Scientist: The target is an XRE family transcriptional regulator from the Terrabacteria group, and the binder is an antibody Fv.

Target: MNRFGEKLRMLRNQRGLTLRQLGGMLEVDHSYVARLEKGEKMPNVAMVLKISQIFDVSTDVLIKDELEVDDGAAKNY

Starting design: VH: QVQLQESGPGLVAPSQSLSITCTVSGFSLTSYGVNWVRQPPGKGLEWLGMIWGNGRTEYNSALKSRLSISKDNSKSQVFLKMNSLHTDDTARYYCARGNGDAFDYWGQGTTVTVSS VL: DIVLTQSPASLSASVGETVTITCRASGNIYKDLAWYQQKQGKSPQLLVYYADNLADGVPSRFSGSGSGTQYSLKINSLQPDDFGSYYCQHIDTPITFGGGTKLEIK

A model of the two together, with the target as the first chain:
């Protein structure tokens, strides 16, 4: 999953969330979220599941580099 | 491609109300918040308020009693209304898209002059 | 509300010089800070977000840094196109801007 950080940032930006707001939702420090988005840190399985639930996207979309995040479309969140 | 464009009255008398429309394209108003910012001639930027994708609003606390922000998602339009205008409200008014990191796209702005 | 104090209010520098503009927040803003460039008569344009991330298409001679209450924008090897005004911004609501810094190229 080389594109996890990119996809995380796209999902966060599409909902207008600051890094601090997303960190609060994930119960982690905002600097940890920033490192995930930059690819400097990889998530564990529990984190991938939590992100999948928050943004209502499948874990496969987050993990598999060939799958894309829906661009700009409204989602339940 | 993302675009925002402001349309306003140009000249308005004191004590009247200001209405400005921001028309957007290239993104959905249900996905991104839109912010209003003004700039008096020769001065800095002042945030006025915003409307979120879900329709919730936030306002600059100093101006809140005079401001109303609303939108029409189907027309891709955001509306700013400011009541009880003063000459100090003379400024260039911008709308901008917020993405949680910054305002990544701005309109070109529209000048509003408040003068008798 | 967070108050952002920019310094200096204005400066002049020559092409090729390095300049630093500072932005001090009245409280911890957790790197929720963006920098914008505004050229005369134009809309602001994003330079930096989250204190130290360059926006797409921004030349690498621009860099942001800082944490807590102290933040900086550095411009290496000034170019003629860099003159204008620079603003810092606290991105979390209520959103506030710094007072601005006017950069004049000698």

How does the design sit?

Colleague: Every structure and outcome here is computed, not measured. Numbering runs sequentially along each chain, and residues without a VH or VL tag are the target's. VH Asp101 forms salt bridges with Arg9 and Arg12 and hydrogen-bonds to Asn13. VH Asn99 also holds Asn13, VH Tyr32 rests on Gln14, and VL Tyr49 meets Arg9. VL Asp32 and Asp92 pair with Arg20, VL Tyr30 and Tyr50 flank His30, and VL Asp52 and Asn53 reach Lys38.

Scientist: Is VH D101K a gain, a loss or neutral for binding?

Colleague: A predicted loss. This CDR-H3 aspartate pairs with Arg9 and Arg12 on a target helix. Lysine puts a positive charge beside them, which probably repels, and the mutant has no reliable placement.

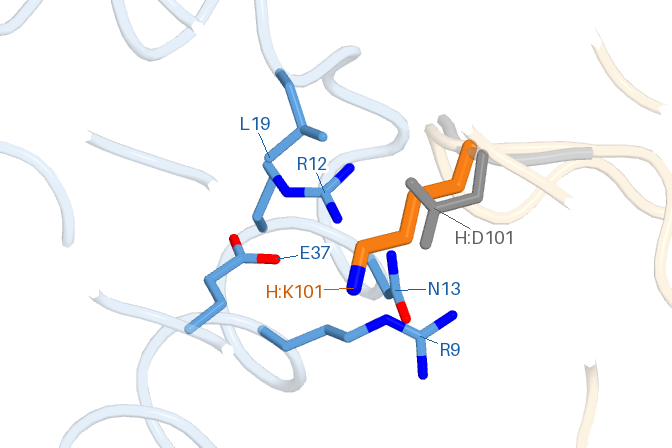
VH D101K overlaid on the earlier pose near Arg9, Arg12 and Asn13, with the old side chain gray, the new orange and target residues blue. The close-ups each come from a single predicted structure, whose polar contacts are dashed; the description keeps to bonds found in a majority of the models.

Scientist: How would you describe the impact of VL D52V?

Colleague: Negative, most likely. Valine cannot make the salt bridge this CDR-L2 aspartate has with Lys38. That may be why the modelled complex becomes uncertain.

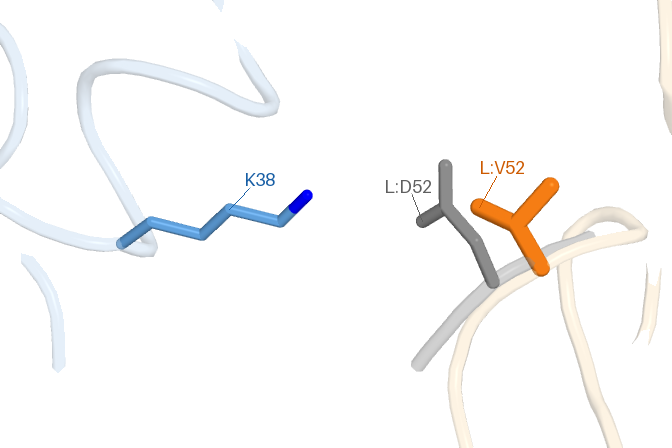
VL D52V beside target Lys38.

Scientist: What do you predict for VH N99V with VL Y30L/D52E?

Colleague: Probably weaker engagement, with no dependable pose. Valine takes away the polar side chain lying against Asn13, leucine removes the ring against Arg20 and His30, and glutamate lengthens the acid facing Lys38. Any of these could be responsible.

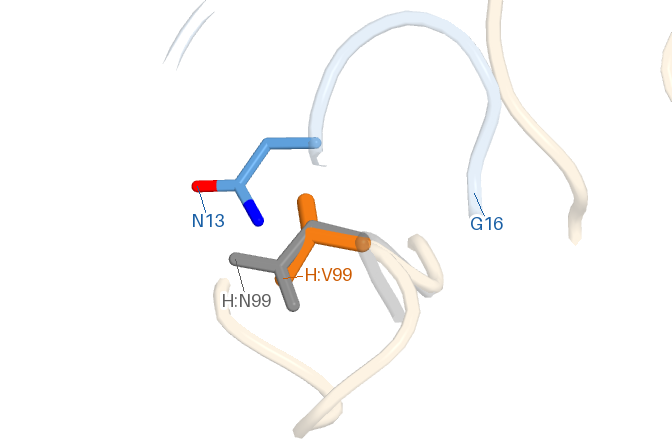
VH N99V overlaid on the earlier pose, with target Asn13 and Gly16.

Scientist: Is VH W52T with VL Y30S/D92E expected to increase affinity?

Colleague: No, a decrease is expected. VH Trp52 only grazes Gly16 and Gln21, but VL Tyr30 and Asp92 both engage Arg20. Serine gives up the ring, while glutamate keeps the charge at a different reach. The pose is unresolved, and the effects can't be separated.

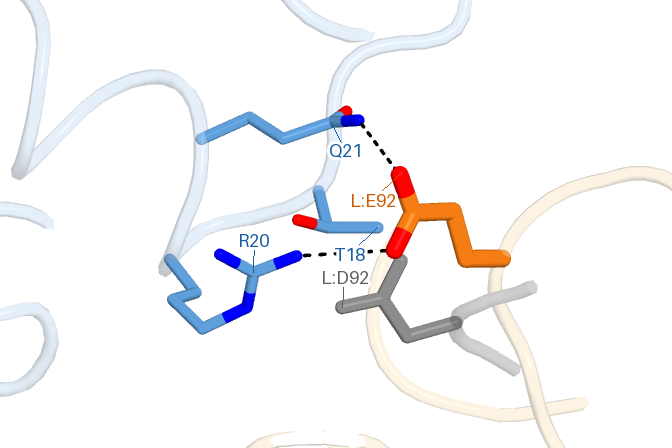
VL D92E with target Thr18, Arg20 and Gln21.

Scientist: If the design acquires VH S31R/Y32H/G100W, which way does binding move?

Colleague: Sharply downward, most likely. In CDR-H1, VH Ser31 brushes Gln14 and Arg15, and VH Tyr32 lies on Gln14. VH Gly100 skims Arg12 and the loop from Gly16 to Thr18. Arginine could meet like charge and tryptophan could crowd that loop, but without a credible pose these are guesses.

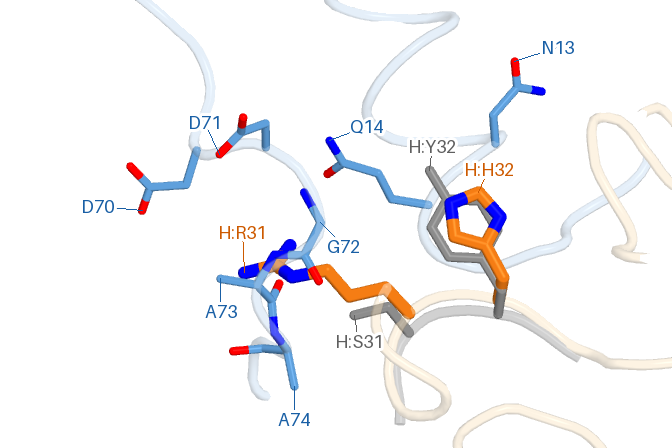
VH S31R/Y32H overlaid on the earlier pose, near target Asn13, Gln14 and Asp70 through Ala74.

Scientist: Does VL Y30W bind more or less avidly than the current lead?

Colleague: Less avidly, by prediction. This CDR-L1 tyrosine lies against Arg20 and His30, and its backbone bonds to His30. Tryptophan is also aromatic, yet the mutant finds no settled position, so ring size and shape may matter.

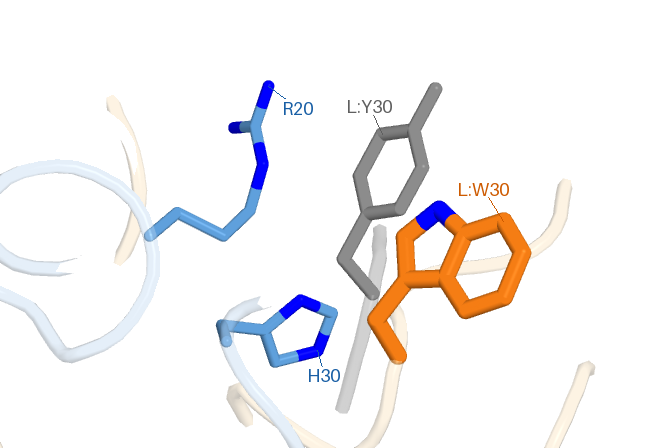
VL Y30W with target Arg20 and His30.

Scientist: Would you label VL D92S a gain, a loss or neutral?

Colleague: A computed loss. Serine cannot keep this CDR-L3 salt bridge to Arg20, and the docking becomes doubtful. In the starting design, that pairing seems to help anchor the arginine.

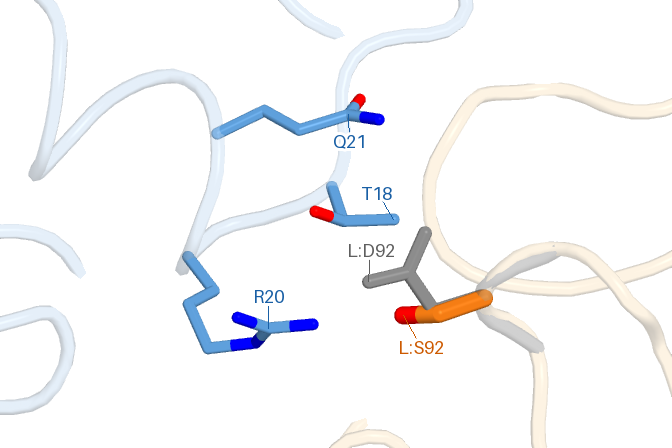
VL D92S overlaid on the earlier pose, with target Thr18, Arg20 and Gln21.

Scientist: What is the impact of VL D32E?

Colleague: Positive, most likely, and it becomes the current lead. The CDR-L1 glutamate keeps the salt bridge to Arg20 and also lies against that side chain, plausibly thanks to its extra methylene. It comes out ahead despite losing the hydrogen bonds from VL Tyr30's backbone to His30 and from VL Asn53 to Lys38. VL Asp92 now only brushes Arg20 and Gln21.

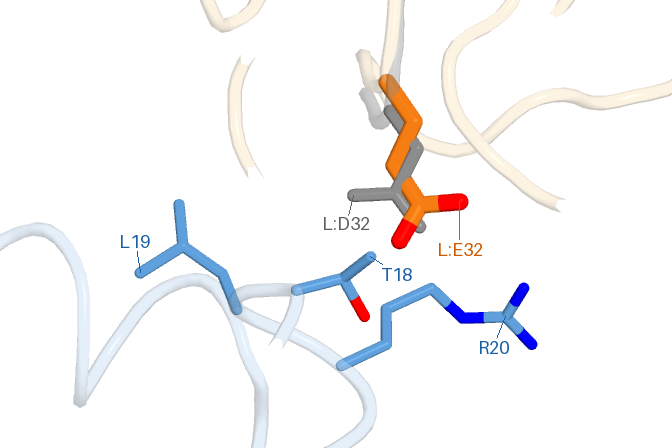
VL D32E with target Thr18, Leu19 and Arg20.

Scientist: What happens to engagement with VH N99S and VL E32N/Y50S?

Colleague: It probably gets much weaker. VH Ser99 offers Asn13 less surface, and VL Asn32 has no charge for Arg20. VL Ser50 lacks the ring that covers Leu19 and Ala34 and carries a hydroxyl out to His30. No trustworthy pose emerges, and I can't single out one change.

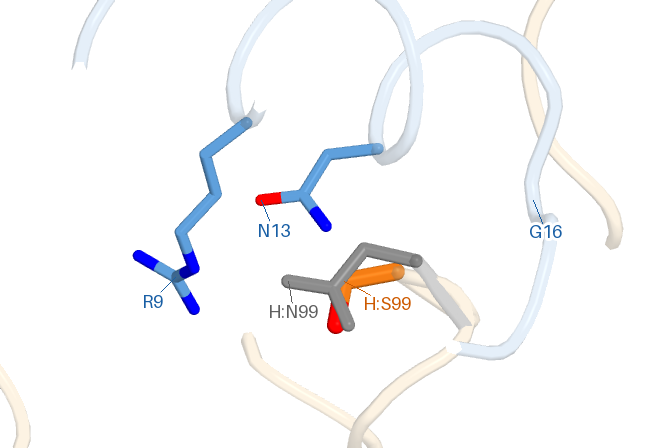
VH N99S overlaid on the earlier pose, with target Arg9, Asn13 and Gly16.

Scientist: Should VH A102G/F103L with VL D92S raise affinity?

Colleague: No, it is expected to fall. Neither VH position has lasting target contact before or after. VL Ser92 just grazes Thr18, where the aspartate grazed Arg20 and Gln21, and the pose shifts. The VH changes might alter support for CDR-H3, but the contacts don't settle the cause.

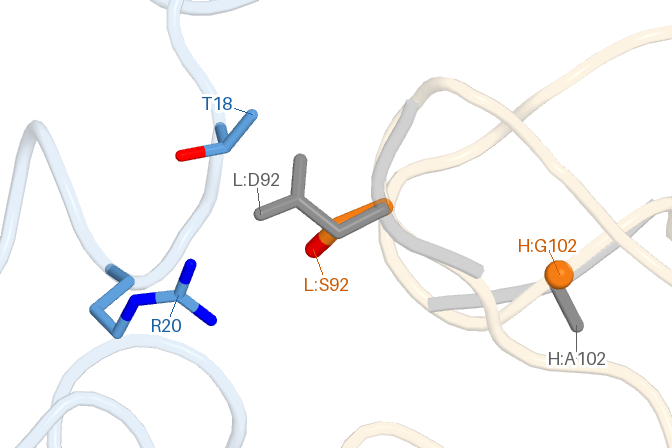
VL D92S and VH A102G, with the old binder overlaid on the new pose, near target Thr18 and Arg20.

Scientist: Suppose the current lead takes VL Y49N. Where does binding go?

Colleague: Steeply downward, most likely. Although it is a framework residue, this tyrosine both lies against Arg9 and hydrogen-bonds to it. Asparagine is polar but probably too short to do both, and the complex loses its well-defined arrangement.

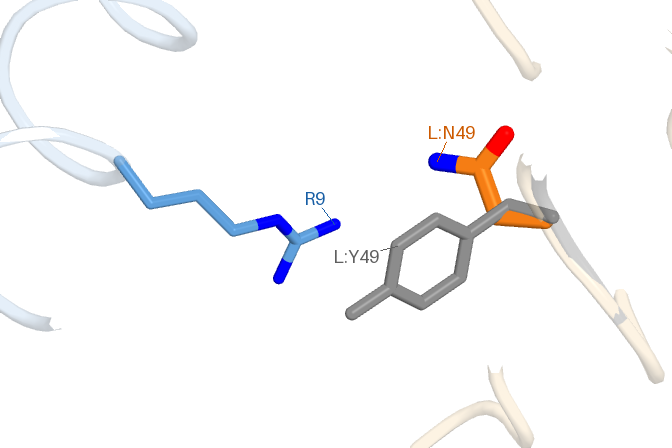
VL Y49N overlaid on the earlier pose, beside target Arg9.

Scientist: Does VH Y32W with VL D92Y/T93P bind more or less avidly than the current lead?

Colleague: Far more avidly, by prediction, so it takes over as the current lead. VH Trp32 keeps the tyrosine's contact with Asn13 and Gln14 and adds a hydrogen bond to the Gly72 backbone. VL Tyr92 spreads over Thr18, Arg20 and Gln21, where aspartate made little contact. VL Pro93 lightly meets Thr18 and Gln21, which threonine did not steadily reach.

Nearby, VL Ile29's backbone bonds to Arg20, VL Glu32 bonds to the Leu19 backbone, and VL Tyr30 regains its backbone bond to His30. With VL Glu32 supplying the charge, a ring may suit VL position 92 better than an acid, though the credit belongs to the changes as a group.

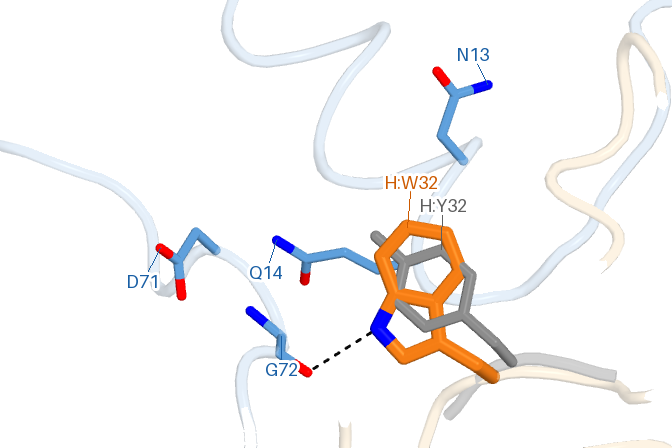
VH Y32W with target Asn13, Gln14, Asp71 and Gly72.

Scientist: Gain, loss or neutral for VH E58D/N99T/F103L?

Colleague: A large predicted loss. VH positions 58 and 103 stay clear of the target. VH Thr99 still rests on Asn13 but lacks the asparagine's backbone hydrogen bond, and VL Tyr30 loses its bond to His30. New bonds form from the VH Gly100 and Asp101 backbones to Asn13, and from VH Trp32 to the Asp71 backbone. The contacts alone don't explain so large a drop.

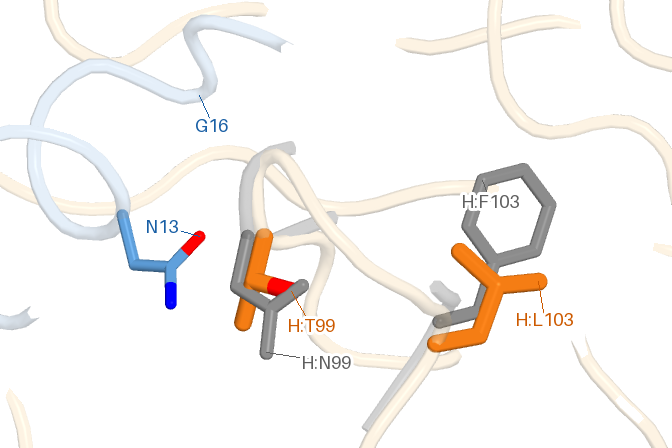
VH N99T/F103L with target Asn13 and Gly16.

Scientist: How would you rate the impact of VL N53S?

Colleague: Negligible, most likely, so the current lead stands. This CDR-L2 asparagine is again hydrogen-bonded to Lys38 in the lead, whereas the shorter serine only brushes it. That bond appears to contribute little.

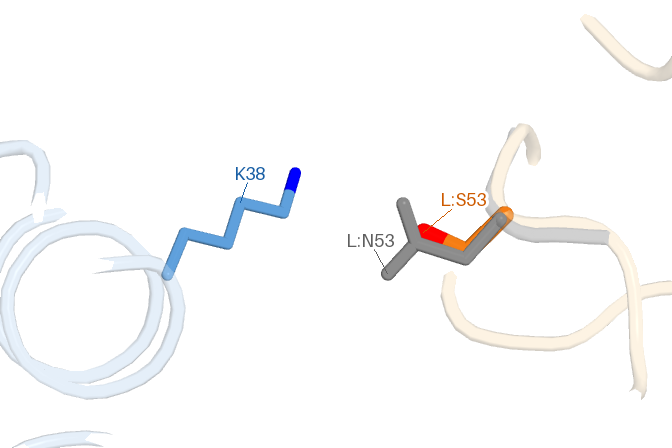
VL N53S beside target Lys38.

Scientist: What do you predict for VH G53N/A102G with VL A55E?

Colleague: Probably much weaker engagement. VH Asn53 gains only glancing contact with Gln14 and Arg15, as does VL Glu55 with Arg9, and VH position 102 remains out of contact. VH Gly100's backbone bonds to Asn13 and VL Glu32 settles against Thr18. However, the hydrogen bonds from VH Trp32 to Gly72, VH Asn99 to Asn13 and VL Tyr30 to His30 disappear, which may outweigh those additions.

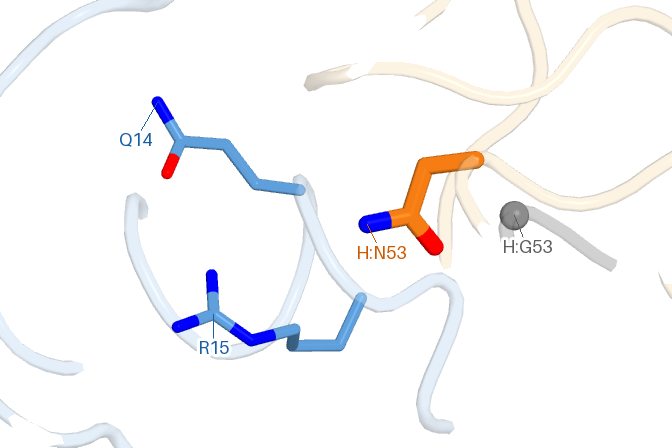
VH G53N with target Gln14 and Arg15.

Scientist: Which design is best overall?

Colleague: The one carrying VH Y32W and VL D32E/D92Y/T93P. It is predicted to bind far better than the start, with a confidently modelled interface.

Final design: VH: QVQLQESGPGLVAPSQSLSITCTVSGFSLTSWGVNWVRQPPGKGLEWLGMIWGNGRTEYNSALKSRLSISKDNSKSQVFLKMNSLHTDDTARYYCARGNGDAFDYWGQGTTVTVSS VL: DIVLTQSPASLSASVGETVTITCRASGNIYKELAWYQQKQGKSPQLLVYYADNLADGVPSRFSGSGSGTQYSLKINSLQPDDFGSYYCQHIYPPITFGGGTKLEIK

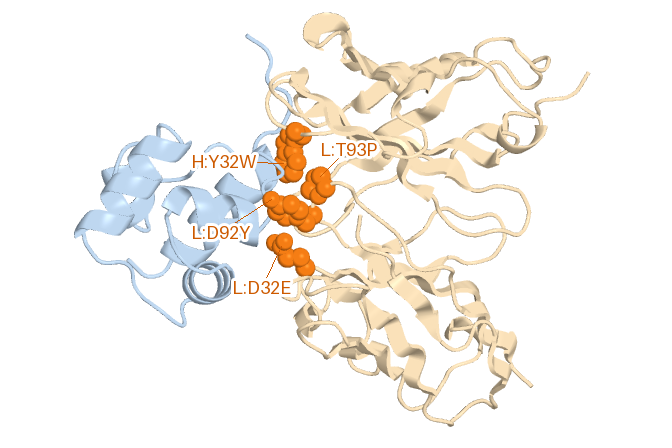
The whole final complex, with the target pale blue, the binder pale orange and side chains that differ from the start as orange spheres.

Scientist: So what does this target want from a binder?

Colleague: The predictions favor acids for its arginines, with aromatic rings alongside. Arg9 and Arg12 take aspartate at VH 101, backed by tyrosine at VL 49 against Arg9. Arg20 takes glutamate at VL 32, flanked by tyrosines at VL 30 and 92. Asparagine at VH 99 holds Asn13, and tyrosine at VL 50 covers Leu19 and Ala34. Tryptophan at VH 32, tyrosine at VL 92 and proline at VL 93 are supported as a set.

They disfavor a positive charge at VH 101, a short side chain at VL 49, tryptophan at VL 30, and serine at VL 92. Near Lys38, VL 53 tolerates serine, while aspartate beats valine at VL 52 in the starting design, though its salt bridge is not a feature of the final interface. Extra glancing contacts look like a poor trade for the hydrogen bonds to Asn13, His30 and Gly72.